# Designing a minibinder for ribosomal protein uL30m

The target is large ribosomal subunit protein uL30m from Leotiomycetes.

Target sequence: MSYFRITLMRSGIGLTKRTQGVLKALGLRQRMKTVFYPVTPEVAGQIMKVKELVSVREVDRALTVQELIAERKPDTGFYMEKAVPR

Starting binder: DAAQHRLAVRVARIIEARNQAGLSPANMRLYLRRADPLYDEVRRLLASGDYTSEEVNALLDRIERILAEVVAKNRADELANHQ

Here is the predicted structure of the unmutated complex.
Amino acid sequence: MSYFRITLMRSGIGLTKRTQGVLKALGLRQRMKTVFYPVTPEVAGQIMKVKELVSVREVDRALTVQELIAERKPDTGFYMEKAVPR
Amino acid sequence: DAAQHRLAVRVARIIEARNQAGLSPANMRLYLRRADPLYDEVRRLLASGDYTSEEVNALLDRIERILAEVVAKNRADELANHQ
Repeated sequence: MSYFRITLMRSGIGLTKRTQGVLKALGLRQRMKTVFYPVTPEVAGQIMKVKELVSVREVDRALTVQELIAERKPDTGFYMEKAVPR
Repeated sequence: DAAQHRLAVRVARIIEARNQAGLSPANMRLYLRRADPLYDEVRRLLASGDYTSEEVNALLDRIERILAEVVAKNRADELANHQ
């Protein structure tokens, strides 16, 4: 089973209600948010409706939130490592 | 279904190829103006469930040709600006 990895690259603010509805249905509420859905024609149809706003690629599994955080380079206060021996 | 899966993946690959092409805003609008009716037809066929892989792949072939033409124009525009 493979998944679409979908990332919102541009805000849907100011676009039609239909377009914003598609983004809401996909759970894409903020720029750079990433969601995973099974590869199906139905999801492909939704992606096509918002194709200019999203980045999409096929992946072999859905990542958790923790895995997504670890994958991205931190530009904020992300901890390097917990100091367990303290 | 394997055929449906391959079509869905192909759609995603074409969208990502466009994203990675780095088209100027003008060339992005040119691409969308030409390709959007074809994307609409692909979406209609996939939603209907009454289609062949050949029908959908023919539309996707046309979208890829449009992308290639616009990418070539975009590259030519960049070269003209660097003379």

All structures and binding effects here are computed, not measured, and may be mistaken.

## Asn19→Gln

What does a longer amide on the binder's first helix do? Predicted affinity is higher, and this variant becomes the current lead. Asn19 hydrogen-bonds to the backbone of target Val54, whereas Gln19 lies against target Met9 and Ser55. Binder Ile15 also gains contact with target Ile47, and binder Arg18 with target Glu52. The added packing probably outweighs the lost bond.

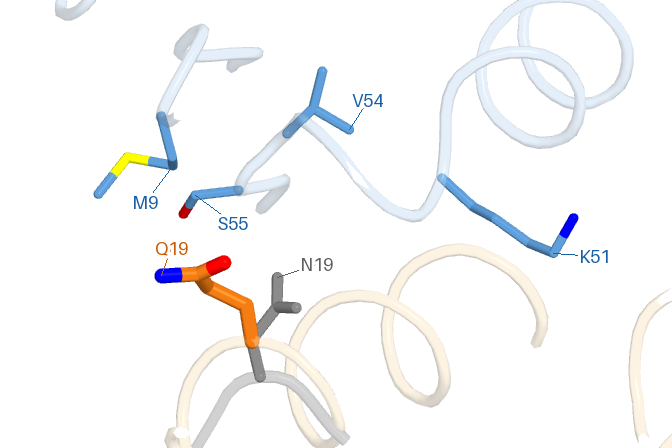
Asn19→Gln beside target Met9, Val54 and Ser55, with the old side chain gray, the new one orange and target residues blue. Only one of the repeated predictions is pictured each time, with dashes for its possible hydrogen bonds; a bond that most other predictions lack is treated as absent in the text.

## Leu32→Glu

Can the binder's second helix take an acid here? The variant comes out behind the current lead in the prediction and is dropped. Leu32 rests against target Glu52, which Glu32 hardly reaches, plausibly because like charges repel. The contacts that binder Arg18 and Gln19 gained in the previous step disappear too.

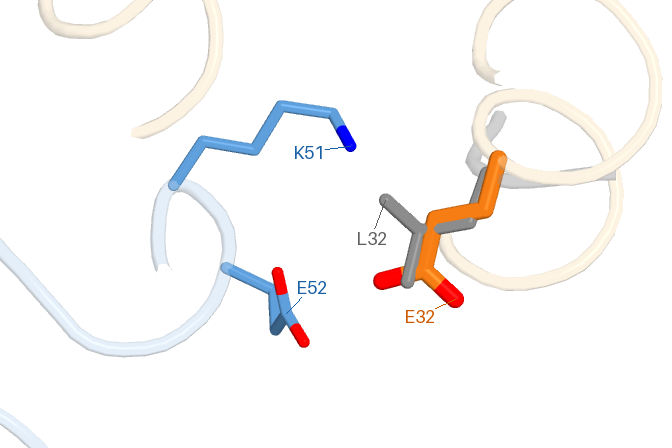
Leu32→Glu with target Lys51 and Glu52.

## Ala8→Leu

Is there room for a larger hydrophobic residue on the first helix? The leucine variant is a better predicted binder and takes over as the current lead. Ala8 only grazes the nearby surface, while Leu8 settles against target Val39, Thr40 and Pro41. It seems to fill space that alanine leaves open, although binder Ile15 loses touch with target Ile47.

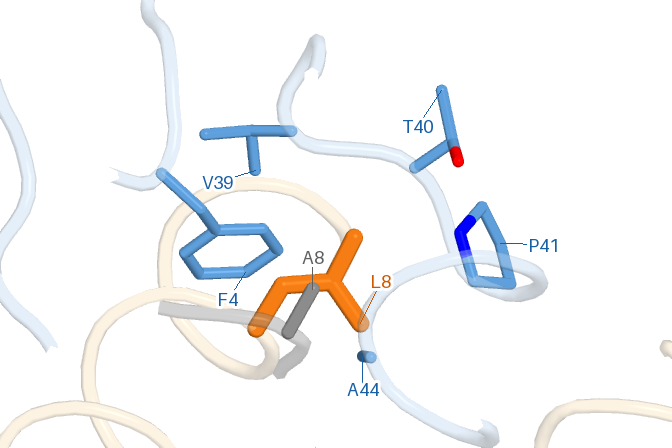
Ala8→Leu among target Phe4, Val39, Thr40, Pro41 and Ala44.

## Tyr39→Thr

How does a small side chain compare with this ring on the second helix? Predicted affinity is lower, so tyrosine stays. Tyr39 spans target Met48 and Lys51, but Thr39 reaches only the lysine. Binder Ile15 also shifts from target Met48 to Ile47. Leaving the greasy methionine less covered is the likely cost.

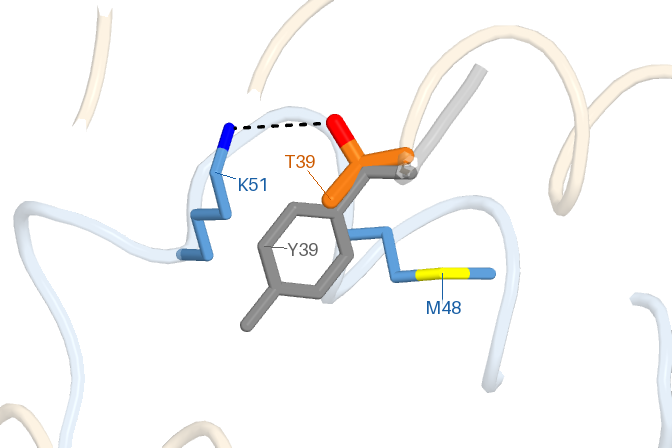
Tyr39→Thr with target Met48 and Lys51.

## Leu8→Trp

What happens when binder position 8 grows further? This step gives a poorer predicted binder, and leucine is kept. Trp8 holds on to target Pro41 and reaches Ala44, but gives up Val39 and Thr40. Binder Gln4 parts from target Pro41, and binder Ile15 from target Met48 and Val56, suggesting that the bulky ring disturbs the seating of the helix.

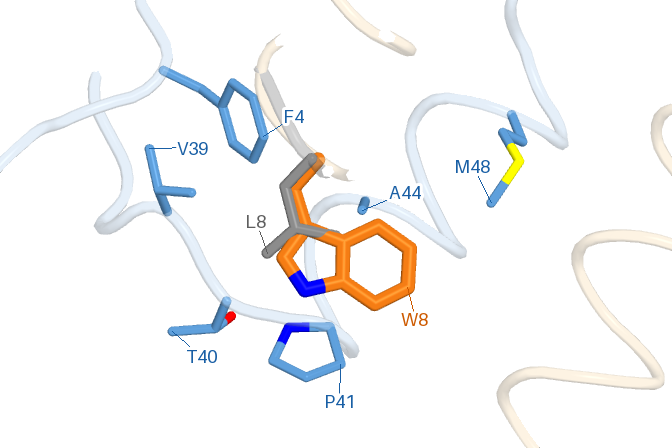
Leu8→Trp among target Val39, Thr40, Pro41 and Ala44.

## Val11→Leu/Ile15→Gln

How does the first helix fare with one residue enlarged and another made polar? The pair comes out behind in the prediction and is set aside. Leu11 touches target Met48 as valine does. Gln15 loses isoleucine's contact with Met48, stays against target Lys51 and Val56, and hydrogen-bonds to the backbone of Lys51 and Val54.

Elsewhere, binder His5 and Glu16 lose hydrogen bonds to target Glu58 and Ser55 respectively, and binder Ala12 leaves target Val56. A polar group may suit this hydrophobic patch poorly, but the step cannot separate the replacements.

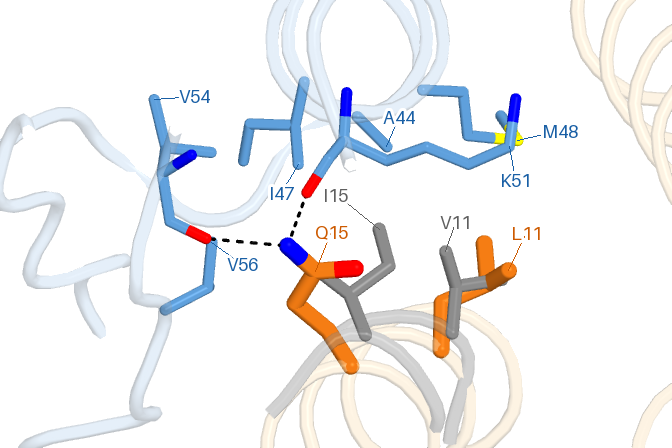
Val11→Leu/Ile15→Gln near target Met48, Lys51, Val54 and Val56.

## Gln4→Val

Does a shorter, nonpolar residue matter near the start of the first helix? Predicted affinity is about the same, and the current lead stands. Gln4 leans on target Pro41, which Val4 merely brushes, and binder Ile15 slips off target Val56. The contact at this edge appears dispensable.

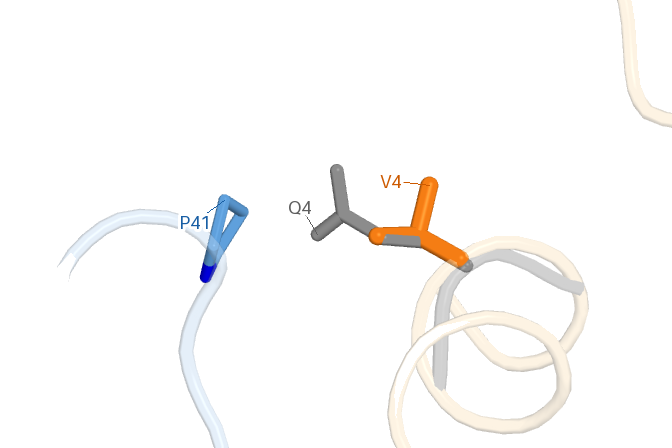
Gln4→Val next to target Pro41.

## Glu16→Tyr/Arg43→Val

What follows from removing a charge from each helix? The variant is level with the current lead in the prediction and is not adopted. Glu16 hydrogen-bonds to target Ser55 and the Val56 backbone; Tyr16 instead lies against Val56 and Arg57. Arg43 touches target Gly45, Met48 and Lys49, while Val43 retains only Met48.

Binder Arg18 and Gln19 gain hydrogen bonds to the target's Val54 backbone and Ser55 respectively, while binder Ile15 loses target Val56. Gains and losses may cancel.

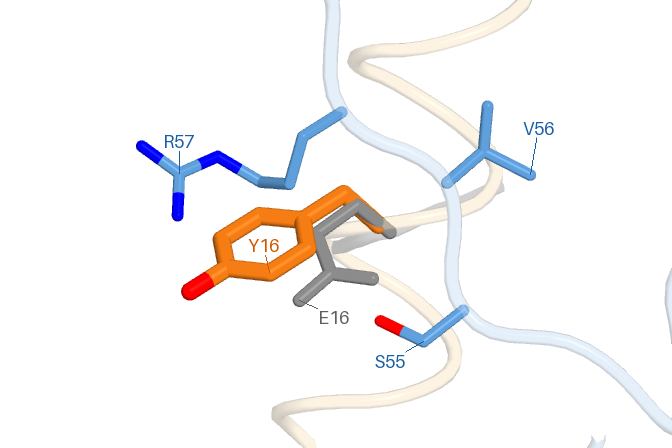
Glu16→Tyr beside target Ser55, Val56 and Arg57.

## Val11→Leu/Arg43→Asn

What if the leucine is paired with a small amide on the second helix? The result is an equally good predicted binder, so the current lead remains. Leu11 preserves the contact with target Met48. Asn43 keeps Met48 but loses target Gly45 and Lys49, and binder Ile15 drifts off Met48. Relief from placing arginine near lysine may offset the lost packing. That Leu11 is tolerated here also points toward Gln15 as the earlier liability.

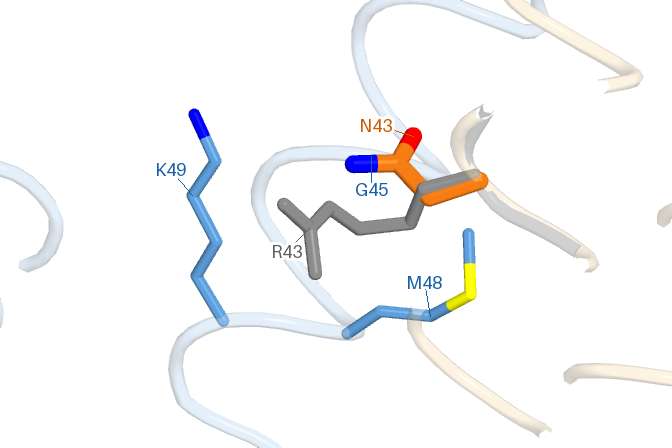
Arg43→Asn beside target Gly45, Met48 and Lys49.

## Met28→Ala

What does trimming this residue on the second helix do? Predicted affinity hardly changes, and methionine is retained. Met28 only skims target Glu52, and Ala28 has no lasting contact. Binder Arg18 also loses its hydrogen bond to the target's Lys51 backbone and its contact with Glu52, which suggests neither is essential.

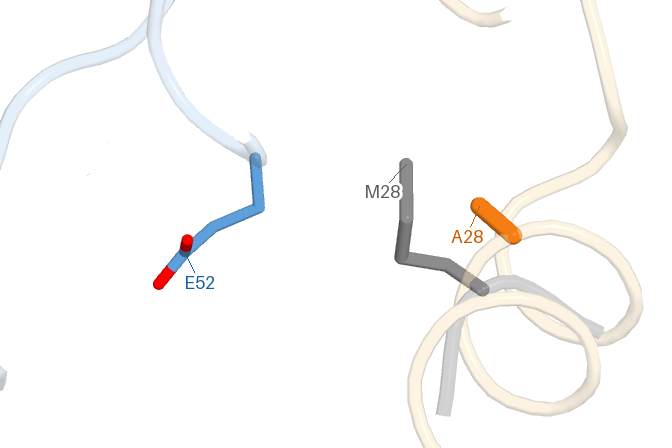
Met28→Ala near target Glu52.

## Arg18→Gln

Does the first helix need a positive charge here? The variant comes out even in the prediction, leaving the current lead in place. Gln18 keeps arginine's hydrogen bond to the backbone of target Lys51 but loses contact with Glu52. Binder Gln19 trades target Met9 and Ser55 for hydrogen bonds to the Lys51 and Glu52 backbone, and binder Ile15 regains target Ile47. This polar edge seems to accept several arrangements.

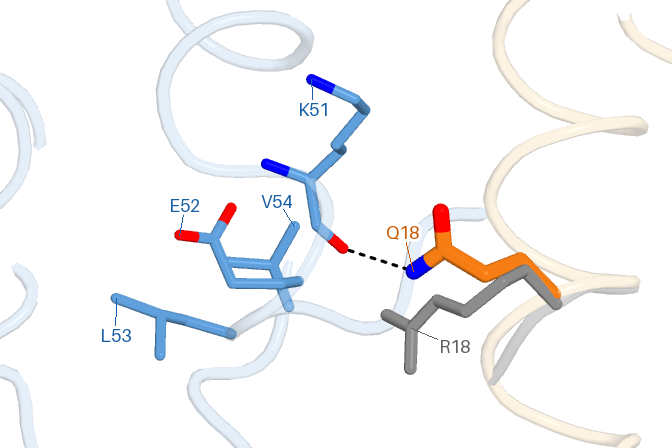
Arg18→Gln with target Lys51 and Glu52.

## Asp1→Ser/Gln4→Val

How do these replacements at the binder's N-terminus fare together? Predicted affinity is higher, and both enter the current lead. Neither Asp1 nor Ser1 contacts the target consistently, and Val4 again has only a glancing touch on target Pro41, where Gln4 rests firmly. Since Val4 alone makes no difference, Ser1 or the combination may be responsible. The contacts do not explain the gain.

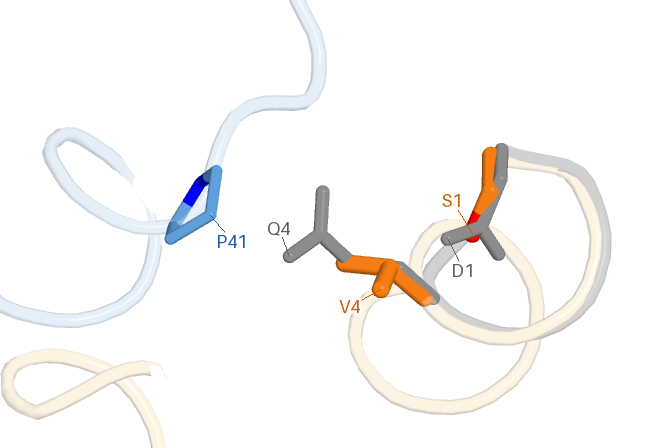
Asp1→Ser/Gln4→Val, shown with target Pro41.

## Leu8→Tyr

Does a ring smaller than tryptophan's suit binder position 8? Tyrosine makes a poorer predicted binder, so leucine stays. Tyr8 keeps leucine's contacts with target Val39, Thr40 and Pro41 and adds Ala44, so contacts alone do not account for the result. Taken with tryptophan, it suggests that rigid aromatic rings fit less comfortably than leucine.

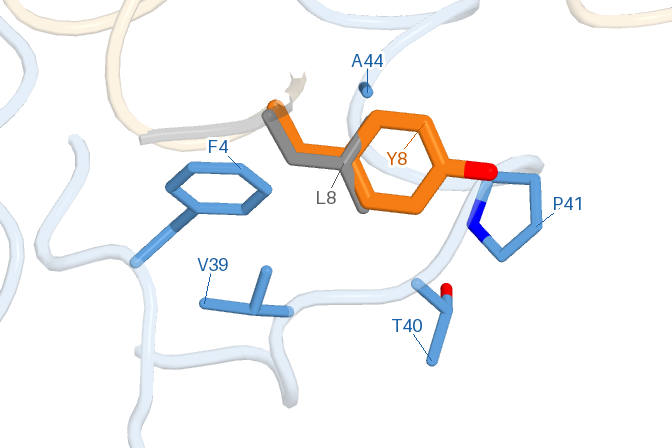
Leu8→Tyr among target Val39, Thr40, Pro41 and Ala44.

## Ala12→Lys

Can the middle of the first helix carry a long, charged side chain? Predicted affinity is far lower, and the replacement is discarded. Ala12 nestles against target Phe4 and Val56. With lysine, the binder cannot be placed reliably, so its new contacts are unknown. Crowding and burial of a charge are both plausible causes.

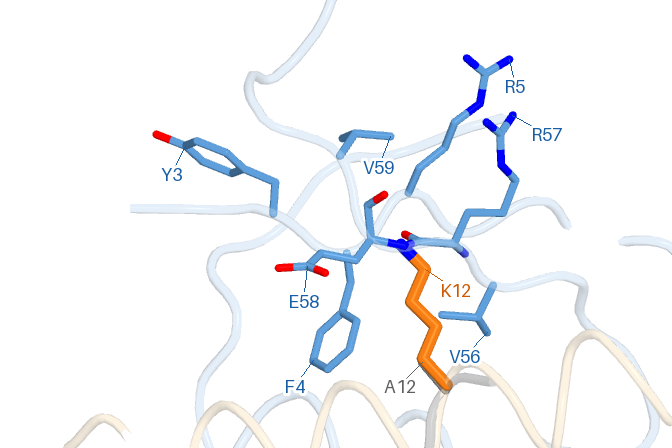
Ala12→Lys, overlaid on the earlier design's pose, near target Phe4, Val56 and Glu58.

## Ile15→Asp

What about an acid at binder position 15, near a target lysine? It comes out far behind in the prediction, and isoleucine is kept. Ile15 lies against target Met48 and Lys51, while the aspartate variant finds no dependable binding position. Any attraction to the lysine apparently fails to repay the loss of hydrophobic packing, consistent with the earlier Gln15 variant.

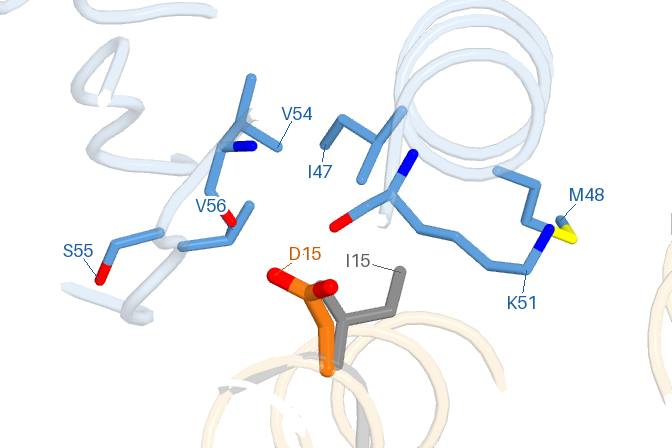
Ile15→Asp among target Ile47, Met48, Lys51 and Val56.

## Glu16→Gln

Does binder position 16 depend on its charge? Predicted affinity is essentially unchanged, so the current lead keeps glutamate. Gln16 reproduces its hydrogen bonds to target Ser55 and the Val56 backbone, and also rests against Val56. As with the tyrosine variant, the charge looks unnecessary.

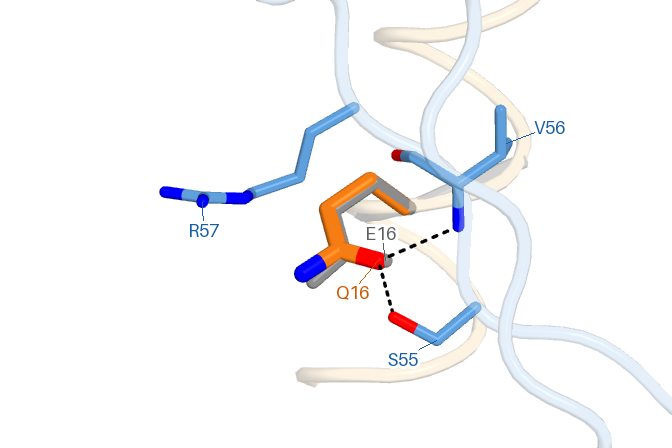
Glu16→Gln beside target Ser55, Val56 and Arg57.

## Leu8→Gln/Tyr39→Trp

How does an amide on the first helix combine with a larger ring on the second? The pair is a much poorer predicted binder and is not kept. Leu8 normally covers target Val39, Thr40 and Pro41, and binder Tyr39 covers target Met48 and Lys51. The variant yields no trustworthy complex. Lost hydrophobic packing, crowding by tryptophan or both could be responsible.

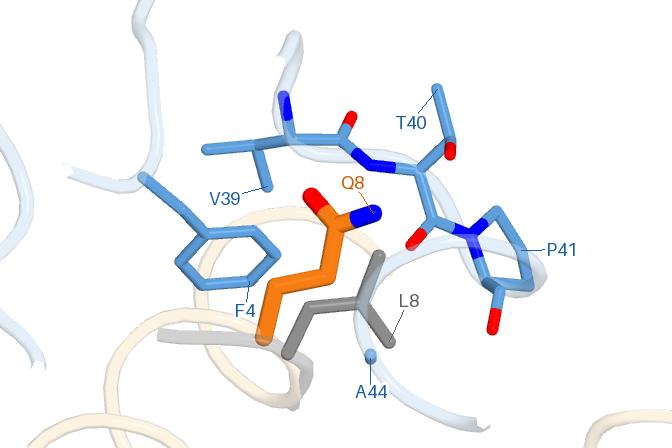
Leu8→Gln, overlaid on the earlier design's pose, near target Val39, Thr40 and Pro41.

## The final design and what the target wants

The best design carries Asp1→Ser/Gln4→Val/Ala8→Leu/Asn19→Gln. Its predicted affinity is far higher than that of the starting binder, and its interface is modelled with confidence.

Final binder: SAAVHRLLVRVARIIEARQQAGLSPANMRLYLRRADPLYDEVRRLLASGDYTSEEVNALLDRIERILAEVVAKNRADELANHQ

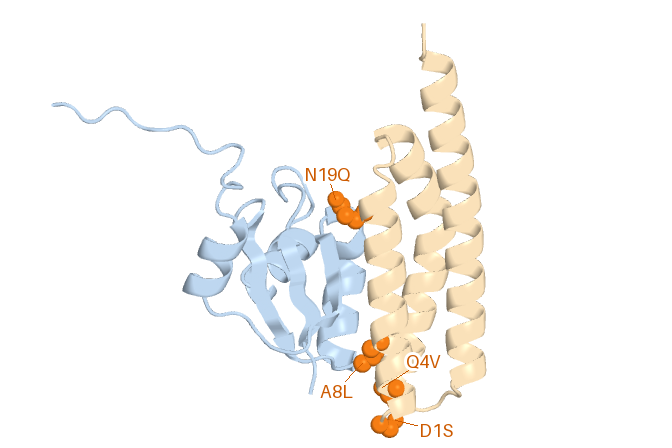
The whole final complex, with the target pale blue, the binder pale orange and side chains that differ from the start as orange spheres.

The predictions favor a closely fitted hydrophobic face on the binder's first helix: leucine at 8 against target Val39, Thr40 and Pro41, a small alanine at 12 against Phe4 and Val56, and isoleucine at 15 against Met48 and Lys51. On the second helix, they favor tyrosine at 39 over target Met48 and Lys51, and leucine at 32 beside Glu52. Binder Val11, Val42 and Arg43 help surround target Met48. Binder His5 hydrogen-bonds to target Ser2 and Glu58, and binder Asp36 forms a salt bridge with target Lys51, though neither His5 nor Asp36 is varied.

At the edges, glutamine is preferred to asparagine at binder position 19, and Ser1 with Val4 helps for unclear reasons. Positions 16, 18, 28 and 43 appear tolerant. The predictions argue against aromatic rings at 8, a long charged residue at 12, polar or acidic residues at 15, an acid at 32 and a small side chain at 39.